A loop methionine, flanked by a proline and close to nonpolar residues from nearby strands and a helix, marks this site on the target, a bacterial SRPBCC family protein.

Target sequence: MGPCYQRDRGGRAMSEVKVSETVAAPAAKVWDVLGDFGGVMKWGGPMMQSCTLEGEGVGAVRRIGLAGALEIAERCEAYDAAKRSLSYTIIGKSPIPIRDYHSTLTVTETGASECRVDWNGRFEPEGVGEEQAQNMVRGIYTGGVAGVRKLLGV

Starting minibinder: SLYLSVILLVFFAVGTFQAYEDEASYEYLKKVYEKVKANQSKLPPEAQEFIKILEKLLKEKEASQ

A model of the two together, with the target as the first chain:
Amino acid sequence: MGPCYQRDRGGRAMSEVKVSETVAAPAAKVWDVLGDFGGVMKWGGPMMQSCTLEGEGVGAVRRIGLAGALEIAERCEAYDAAKRSLSYTIIGKSPIPIRDYHSTLTVTETGASECRVDWNGRFEPEGVGEEQAQNMVRGIYTGGVAGVRKLLGV
Amino acid sequence: SLYLSVILLVFFAVGTFQAYEDEASYEYLKKVYEKVKANQSKLPPEAQEFIKILEKLLKEKEASQ
Repeated sequence: MGPCYQRDRGGRAMSEVKVSETVAAPAAKVWDVLGDFGGVMKWGGPMMQSCTLEGEGVGAVRRIGLAGALEIAERCEAYDAAKRSLSYTIIGKSPIPIRDYHSTLTVTETGASECRVDWNGRFEPEGVGEEQAQNMVRGIYTGGVAGVRKLLGV
Repeated sequence: SLYLSVILLVFFAVGTFQAYEDEASYEYLKKVYEKVKANQSKLPPEAQEFIKILEKLLKEKEASQ
């Protein structure tokens, strides 16, 4: 049996988004970008206005300023450089209509100049429909991978 | 709320356009821009940043055609 879905406090199953994309660059180079927890300004796209980092590794908090005077704080919950994987969650008040957000990204080598980015989020929509919340999260992940490609010239 | 709906639409439209930059994502970006613009009097002043970003992206795509 695979991992059980994490339930919210009302017993409801969490919503999920999975993005999986091939990047025509070495896994190590993509990980240098995505594995830098405080480095989101390198790839975050036009909605991203600022990022500060407090601490290092597991427990580090990145504070992201977004267009529309929105701010999101995210804490690193797992970091494994050997597997090129990290996980994070939103902490504090969220200005976007989701809660219990947990995300994992992993960069897997598939060739000398090719890798796969797997970006998986679990969350509960709050005050909005599930598909609307999933679409927003999917846009963040697909836009993020596009930002990595642009940064690396691929 | 209206602003929450706008946040969802803008983030999805911008992210999708960044990922694909195709006619479909451009047309959707344009639809979202028109909707936000039409409702801007009902939105907080901070929503002007969304309008500026959407206009910049649309202008850049149109200049590249």

All structures and outcomes here are computed rather than measured, with each mutation's effect inferred from the predicted interface. Every candidate is built from the running best, initially the starting minibinder, and compared with it. Residues belong to the binder unless identified as the target's.

## Candidate 1

Phe50, on helix 3, rests against target Met47, Ala67 and Gly68. What does F50S do?

Prediction: The candidate is expected to be a much weaker binder. It cannot be placed reliably on the target, probably because a small polar serine cannot replace the ring's nonpolar packing.

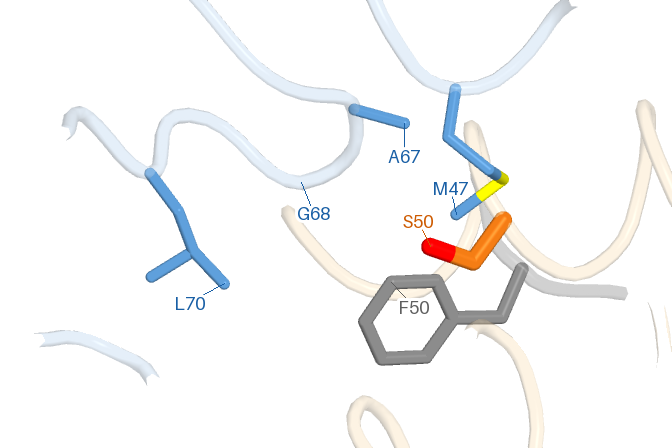
F50S is shown with the old side chain in gray, the new one in orange, and target Met47, Ala67, Gly68 and Leu70 in blue. The close-ups each come from a single predicted structure, whose polar contacts are dashed; the discussion ignores those that don't recur across predictions.

## Candidate 2

On helix 1, Val14 meets target Pro46 and Met47, while Gly15 grazes target Gly139, Thr142 and Gly143. What happens with V14F and G15Q together?

Prediction: A much weaker binder is expected, with no dependable bound arrangement. Either enlargement could crowd the interface.

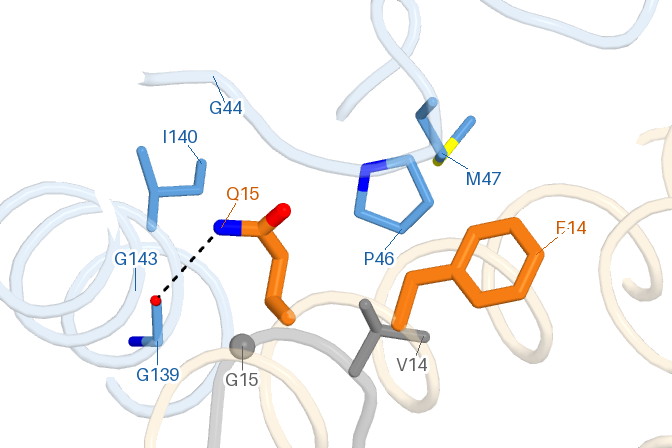
V14F and G15Q appear with target Pro46, Met47, Gly139 and Gly143.

## Candidate 3

Phe12, on helix 1, lies against target Asn135. How does F12A fare?

Prediction: This is expected to be a much stronger binder, and it becomes the running best. Ala12 still touches target Asn135, though Tyr3 loses its hydrogen bond to the target's Gly68 backbone. A methyl group may fit beside the polar asparagine more easily than a bulky ring.

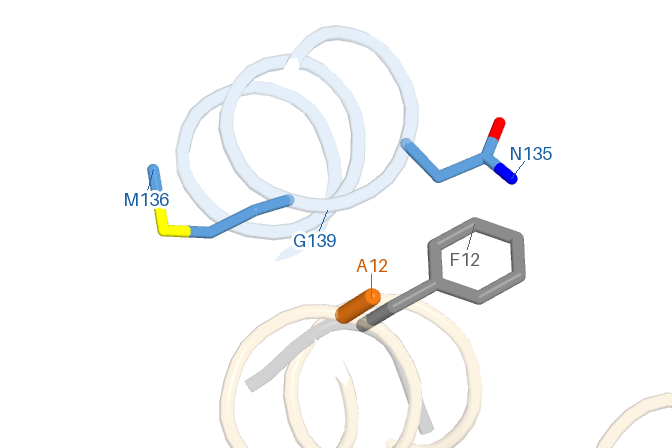
F12A is shown beside target Asn135, Met136 and Gly139.

## Candidate 4

Leu4, early in helix 1, contacts target Pro97, and Gly15 skims the target helix around Gly139. What follows from L4Y with G15T?

Prediction: The pair is expected to give a weaker binder. Tyr4 keeps the proline contact, while Thr15 touches target Gly139 and Ile140 and hydrogen-bonds to the former's backbone. Threonine may hold the helices apart, but neither mutation is tested alone.

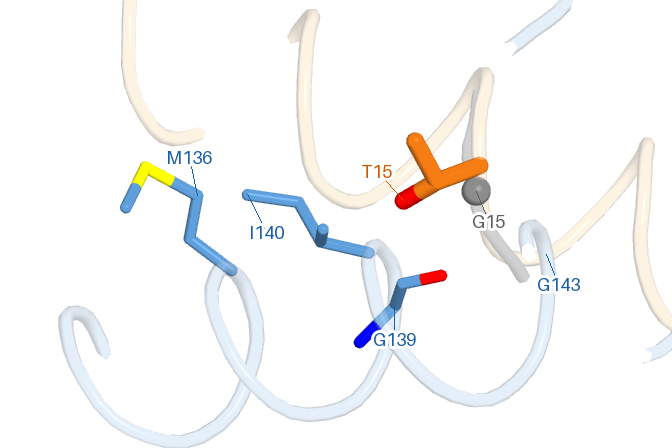
G15T appears with target Met136, Gly139, Ile140 and Gly143.

## Candidate 5

Ala19, on helix 1, sits against target Thr142. What does A19T bring?

Prediction: A weaker binder is expected. Thr19 hydrogen-bonds to the target's Thr142 side chain and its backbone at Thr142 and Gly143, and Tyr3 regains its bond to target Gly68. These gains do not explain the result, though threonine's branching near the backbone may suit the helix poorly.

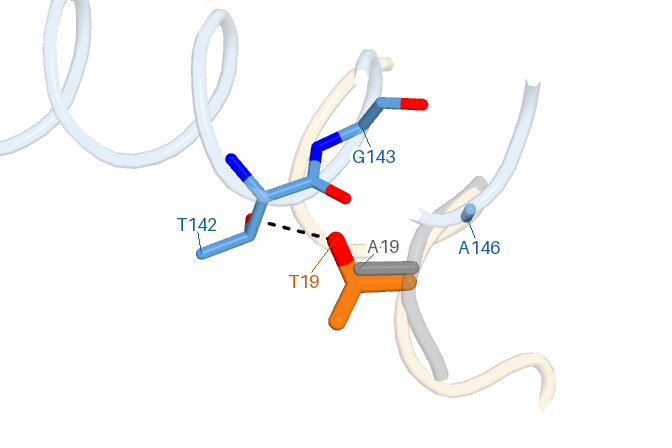
A19T is drawn with target Thr142, Gly143 and Ala146.

## Candidate 6

Glu49, on helix 3, touches target Ala67 and hydrogen-bonds to target Gln49 and the target's Gly68 backbone. How does E49Y compare?

Prediction: It is expected to be a much weaker binder. Tyr49 lies against target Gly68 and makes neither hydrogen bond. Its large, rigid ring may fit poorly against this turn.

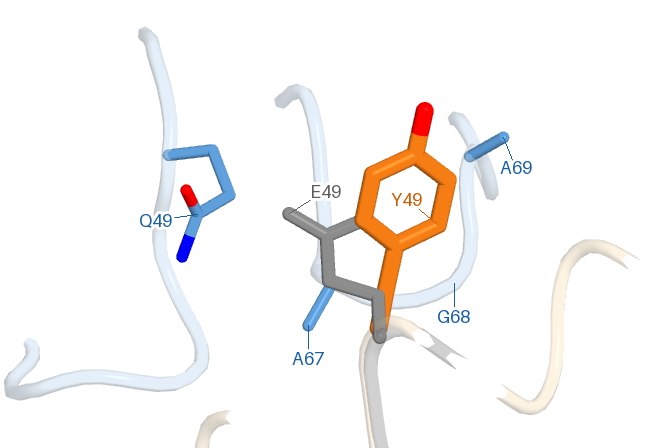
E49Y is shown with target Gln49, Ala67, Gly68 and Ala69.

## Candidate 7

Leu9, on helix 1, has no consistent contact with the target. What is the effect of L9D?

Prediction: A stronger binder is expected, so L9D joins F12A in the running best. Asp9 hydrogen-bonds to target Gln132, as Ser5 now does through both backbone and side chain. Replacing an unused nonpolar group with a carboxylate plausibly helps anchor the helix at this glutamine.

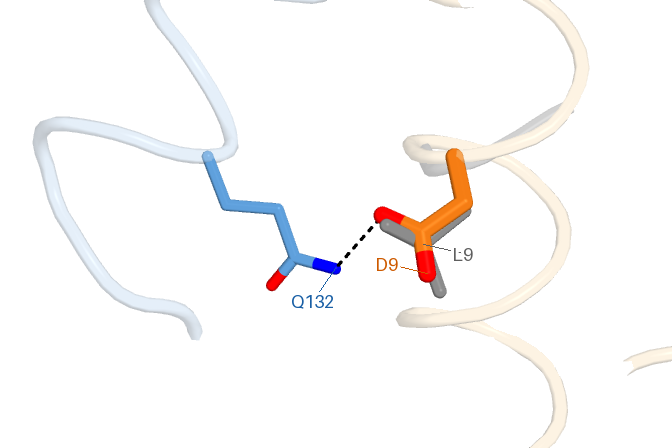
L9D appears beside target Gln132.

## Candidate 8

Gln18, on helix 1, touches target Pro46, and Phe50 covers target Met47, Ala67 and Gly68. What do Q18T and F50D do together?

Prediction: The result is expected to be a much weaker binder. Thr18 retains the proline contact, but Asp50 hardly reaches the ring's former partners, and Glu49 loses contact with target Ala67. Given F50S, losing the ring is the likelier cause.

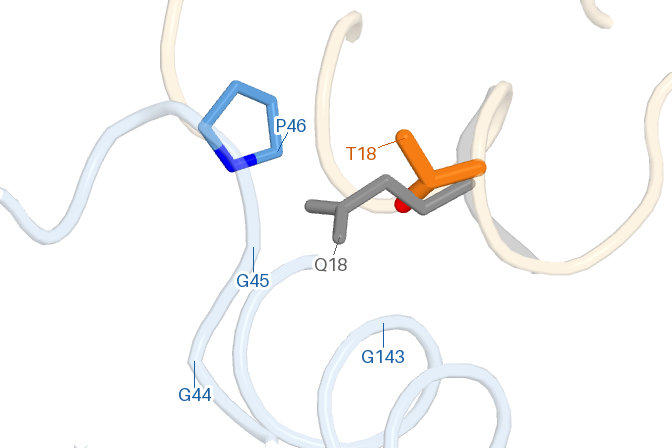
Q18T is drawn with target Gly44, Gly45, Pro46 and Gly143.

## Candidate 9

Ala12 now contacts target Asn135 and Met136, while Gly15 lightly brushes target Gly139, Thr142 and Gly143. What about A12D with G15N?

Prediction: A much weaker binder is expected. Asp12 only grazes target Asn135, and Asn15 presses on target Gly139. Phe11 shifts from target Ile140 to target Leu70, and Gln18 trades target Pro46 for a hydrogen bond to the target's Gly143 backbone. One or both larger polar side chains may displace helix 1.

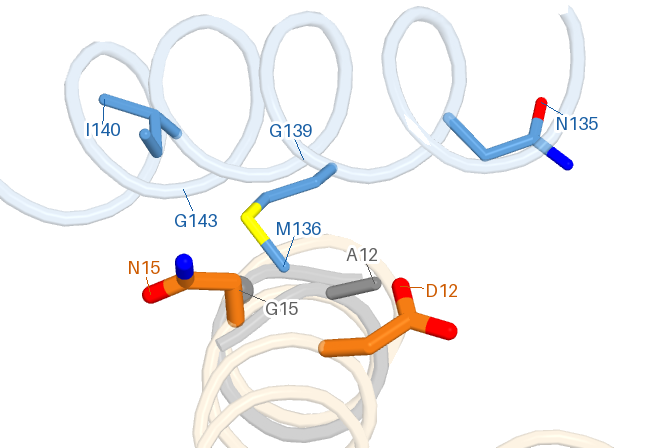
A12D and G15N appear with target Asn135, Met136, Gly139 and Ile140.

## Candidate 10

Leu8, on helix 1, contacts target Pro97, Val128, Gln132, Ala133 and Met136, whereas Lys61, on helix 3, has no lasting target contact. How do L8A and K61Y fare?

Prediction: The candidate is expected to be a stronger binder, and both mutations enter the running best. Ala8 keeps target Gln132 and Met136, and Tyr61 finds no regular target partner. Ser1 gains a backbone-to-backbone hydrogen bond with target Gly127, Ile7 reaches target Ile96, and Phe11 leaves target Met136. The smaller Ala8 may let the helix settle better, though Tyr61 could also contribute.

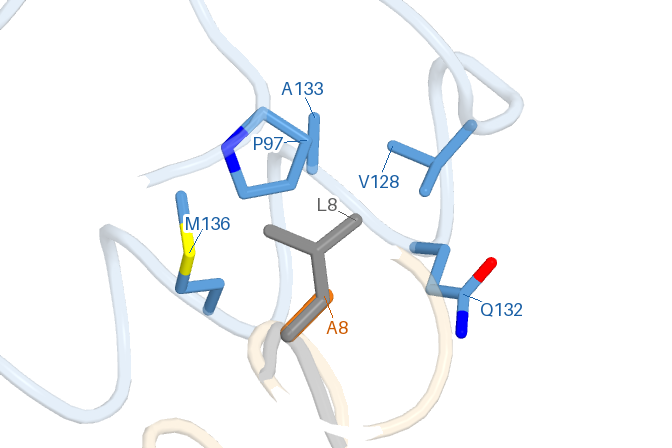
L8A is shown among target Pro97, Val128, Gln132, Ala133 and Met136.

## Candidate 11

Phe11, midway along helix 1, nestles against target Met47, Leu66 and Ile140. What does F11I change?

Prediction: A comparable binder is expected, so Phe11 stays. Ile11 touches target Met136 and Ile140. Meanwhile Phe50 reaches target Leu70, Leu57 reaches target Pro46, and Gln18 hydrogen-bonds to the target's Gly143 backbone, perhaps compensating for the missing ring.

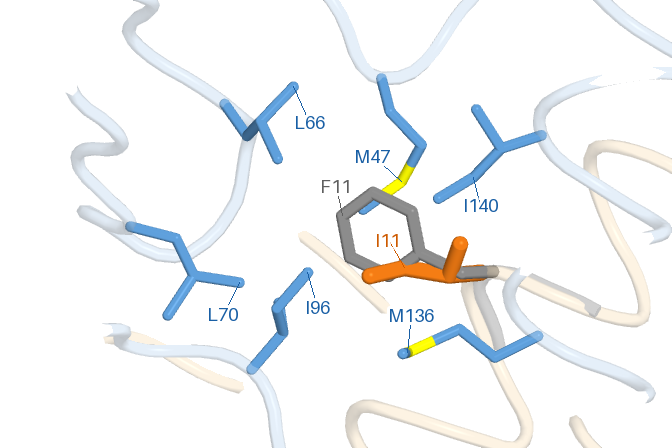
F11I appears with target Met47, Leu66, Met136 and Ile140.

## Candidate 12

Glu49 still hydrogen-bonds to target Gln49 and Gly68 and touches target Ala67. What happens with E49A?

Prediction: Binding is expected to be about unchanged, and the running best stands. Ala49 merely brushes target Gly68, suggesting that the glutamate's hydrogen bonds add little overall.

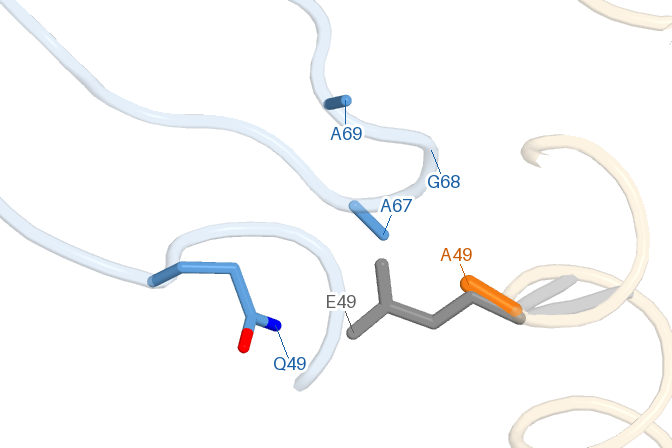
E49A is drawn beside target Gln49, Ala67, Gly68 and Ala69.

## Candidate 13

What if E49L instead replaces the glutamate that meets target Gln49, Ala67 and Gly68?

Prediction: The candidate is expected to be neither a stronger nor a weaker binder, and it is not kept. Leu49 leans on target Gln49 and Ala67 without hydrogen bonds. This points to shape or bulk, more than lost charge, as tyrosine's problem.

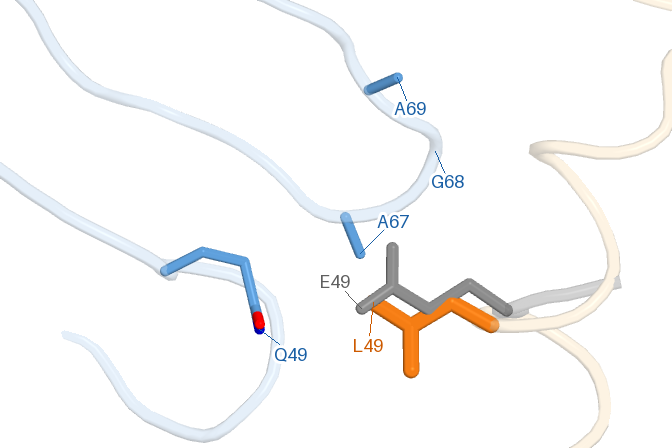
E49L appears with target Gln49, Ala67, Gly68 and Ala69.

## Candidate 14

Leu4 rests on Pro97 in a target loop. How does L4R compare?

Prediction: A binder of similar strength is expected, and Leu4 remains. Arg4 keeps that contact, forms a salt bridge with target Glu126 and hydrogen-bonds to the target backbone at Ser94 and Ile96. Ala8 reaches target Pro97, but Ser1 loses its bond to target Gly127. That loss and the cost of stripping water from charged groups may cancel the gains.

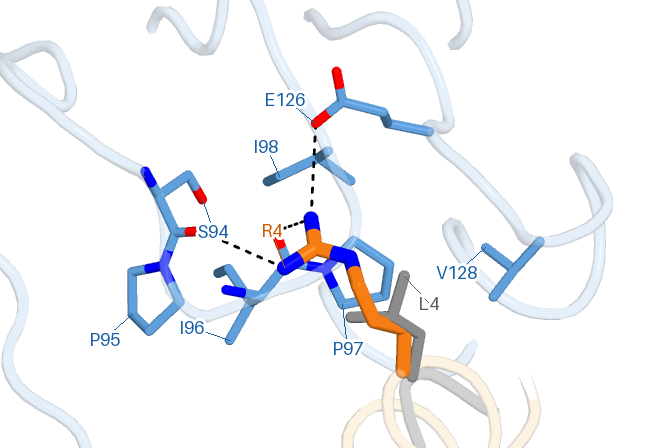
L4R is shown with target Ser94, Ile96, Pro97 and Glu126.

## Candidate 15

Ala8 lies against target Gln132 and Met136. What does A8W do?

Prediction: This is expected to be a much weaker binder. Trp8 contacts target Pro97, Val128 and Met136 and hydrogen-bonds to the target's Pro95 backbone. Although Tyr3, Gln18 and Glu49 gain contacts, Ser1, Leu4 and Ile7 lose target Gly127, Pro97 and Ile96, respectively. The indole probably wedges the start of helix 1 away from these loops.

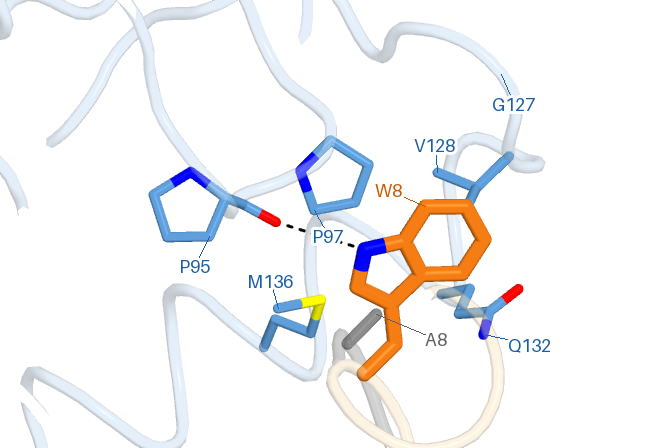
A8W is drawn among target Pro95, Pro97, Val128, Gln132 and Met136.

## Candidate 16

Ser5, on helix 1, hydrogen-bonds to target Gln132 through its backbone and its hydroxyl. What follows from S5A?

Prediction: About the same binding strength is expected, and Ser5 is retained. Ala5 preserves the backbone bond, so the hydroxyl appears dispensable.

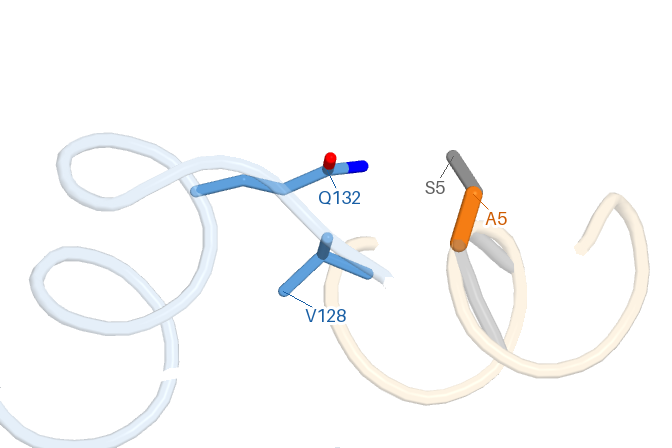
S5A appears beside target Val128 and Gln132.

## Candidate 17

Ala19 touches target Thr142. How does A19K fare?

Prediction: It is expected to be a comparable binder and is not carried forward. Lys19 keeps that contact and forms a salt bridge with target Glu21, perhaps too exposed to add much. Tolerance of this long, unbranched chain suggests that size alone does not explain A19T.

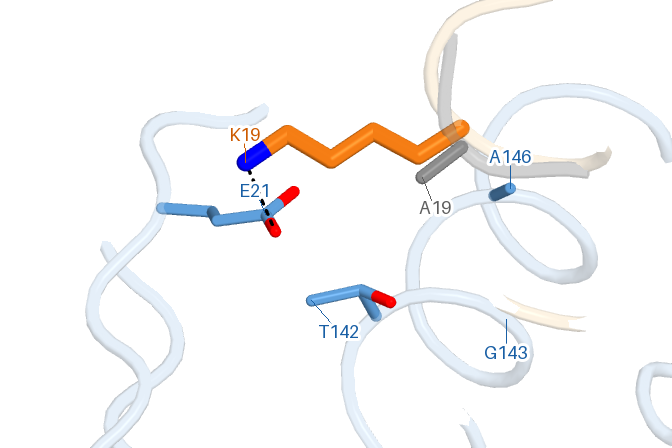
A19K is shown with target Glu21, Thr142, Gly143 and Ala146.

## Candidate 18

Glu49 spans target Gln49, Ala67 and Gly68. What is the effect of E49T?

Prediction: Expected binding stays about level, leaving the running best unchanged. Thr49 keeps only the hydrogen bond to the target's Gly68 backbone, consistent with a position that accepts varied side chains of modest size.

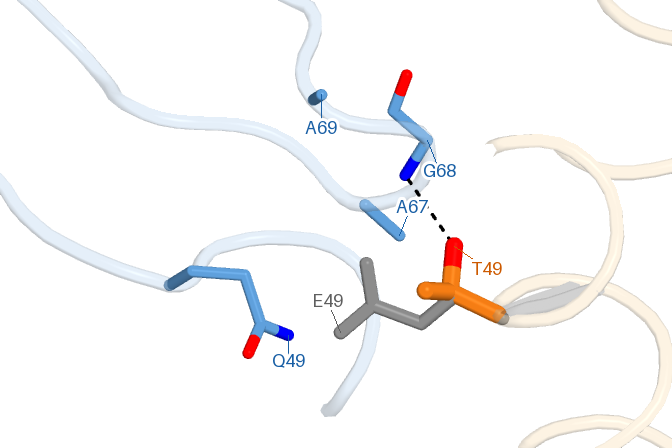
E49T is drawn with target Gln49, Ala67, Gly68 and Ala69.

## Candidate 19

Gln18 lies against target Pro46 and Gly143. What does Q18L bring?

Prediction: A similarly strong binder is expected, and Gln18 stays. Leu18 only skims target Pro46, Gly143 and Ala146, and Val14 loses target Pro46. The thinner contacts do not explain the unchanged outcome.

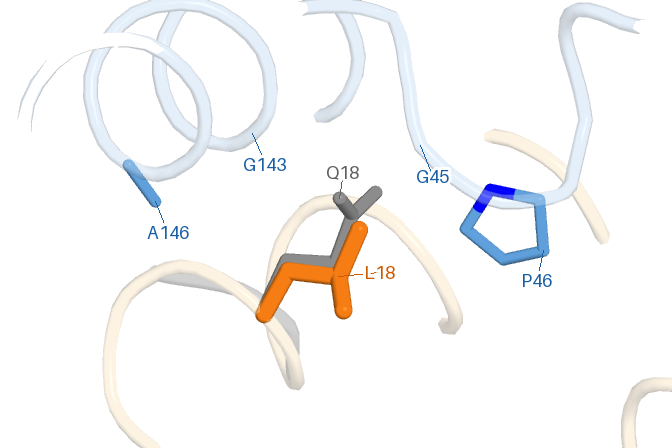
Q18L appears with target Gly45, Pro46, Gly143 and Ala146.

## What the target wants

The overall best is candidate 10, which carries L8A, L9D, F12A and K61Y. Its interface is predicted with confidence, and it is expected to be a much stronger binder than the start.

Final sequence: SLYLSVIADVFAAVGTFQAYEDEASYEYLKKVYEKVKANQSKLPPEAQEFIKILEKLLKEYEASQ

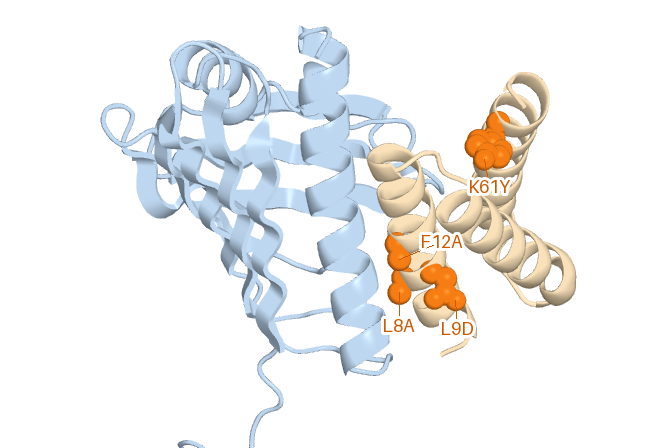
The final complex shows the target in pale blue, the binder in pale orange, and side chains that differ from the start as orange spheres.

The predictions favor a nonpolar surface around target Met47, formed by Val10, Phe11 and Val14 on helix 1 and Phe50 and Ile53 on helix 3. Isoleucine can serve at position 11, but small polar replacements for Phe50 are strongly disfavored. Leu4 and Ile7 extend the packing to target Pro97, Ile96 and Leu70.

Facing the target helix, the predictions favor small residues, namely Ala8, Ala12 and Gly15, and disfavor tryptophan at 8 and phenylalanine at 12. The case for Gly15 is less direct, because every replacement comes with a second mutation. Beside this close fit, they favor a hydrogen-bond acceptor such as Asp9 for target Gln132.

Binder positions 4, 5, 18, 19 and 49 allow some variety, although threonine at 19 and tyrosine at 49 are best avoided. Extra hydrogen bonds or salt bridges at positions 4 and 19 bring no predicted gain, so the priority is to preserve the nonpolar patch and leave helix 1 room to lie close to the target.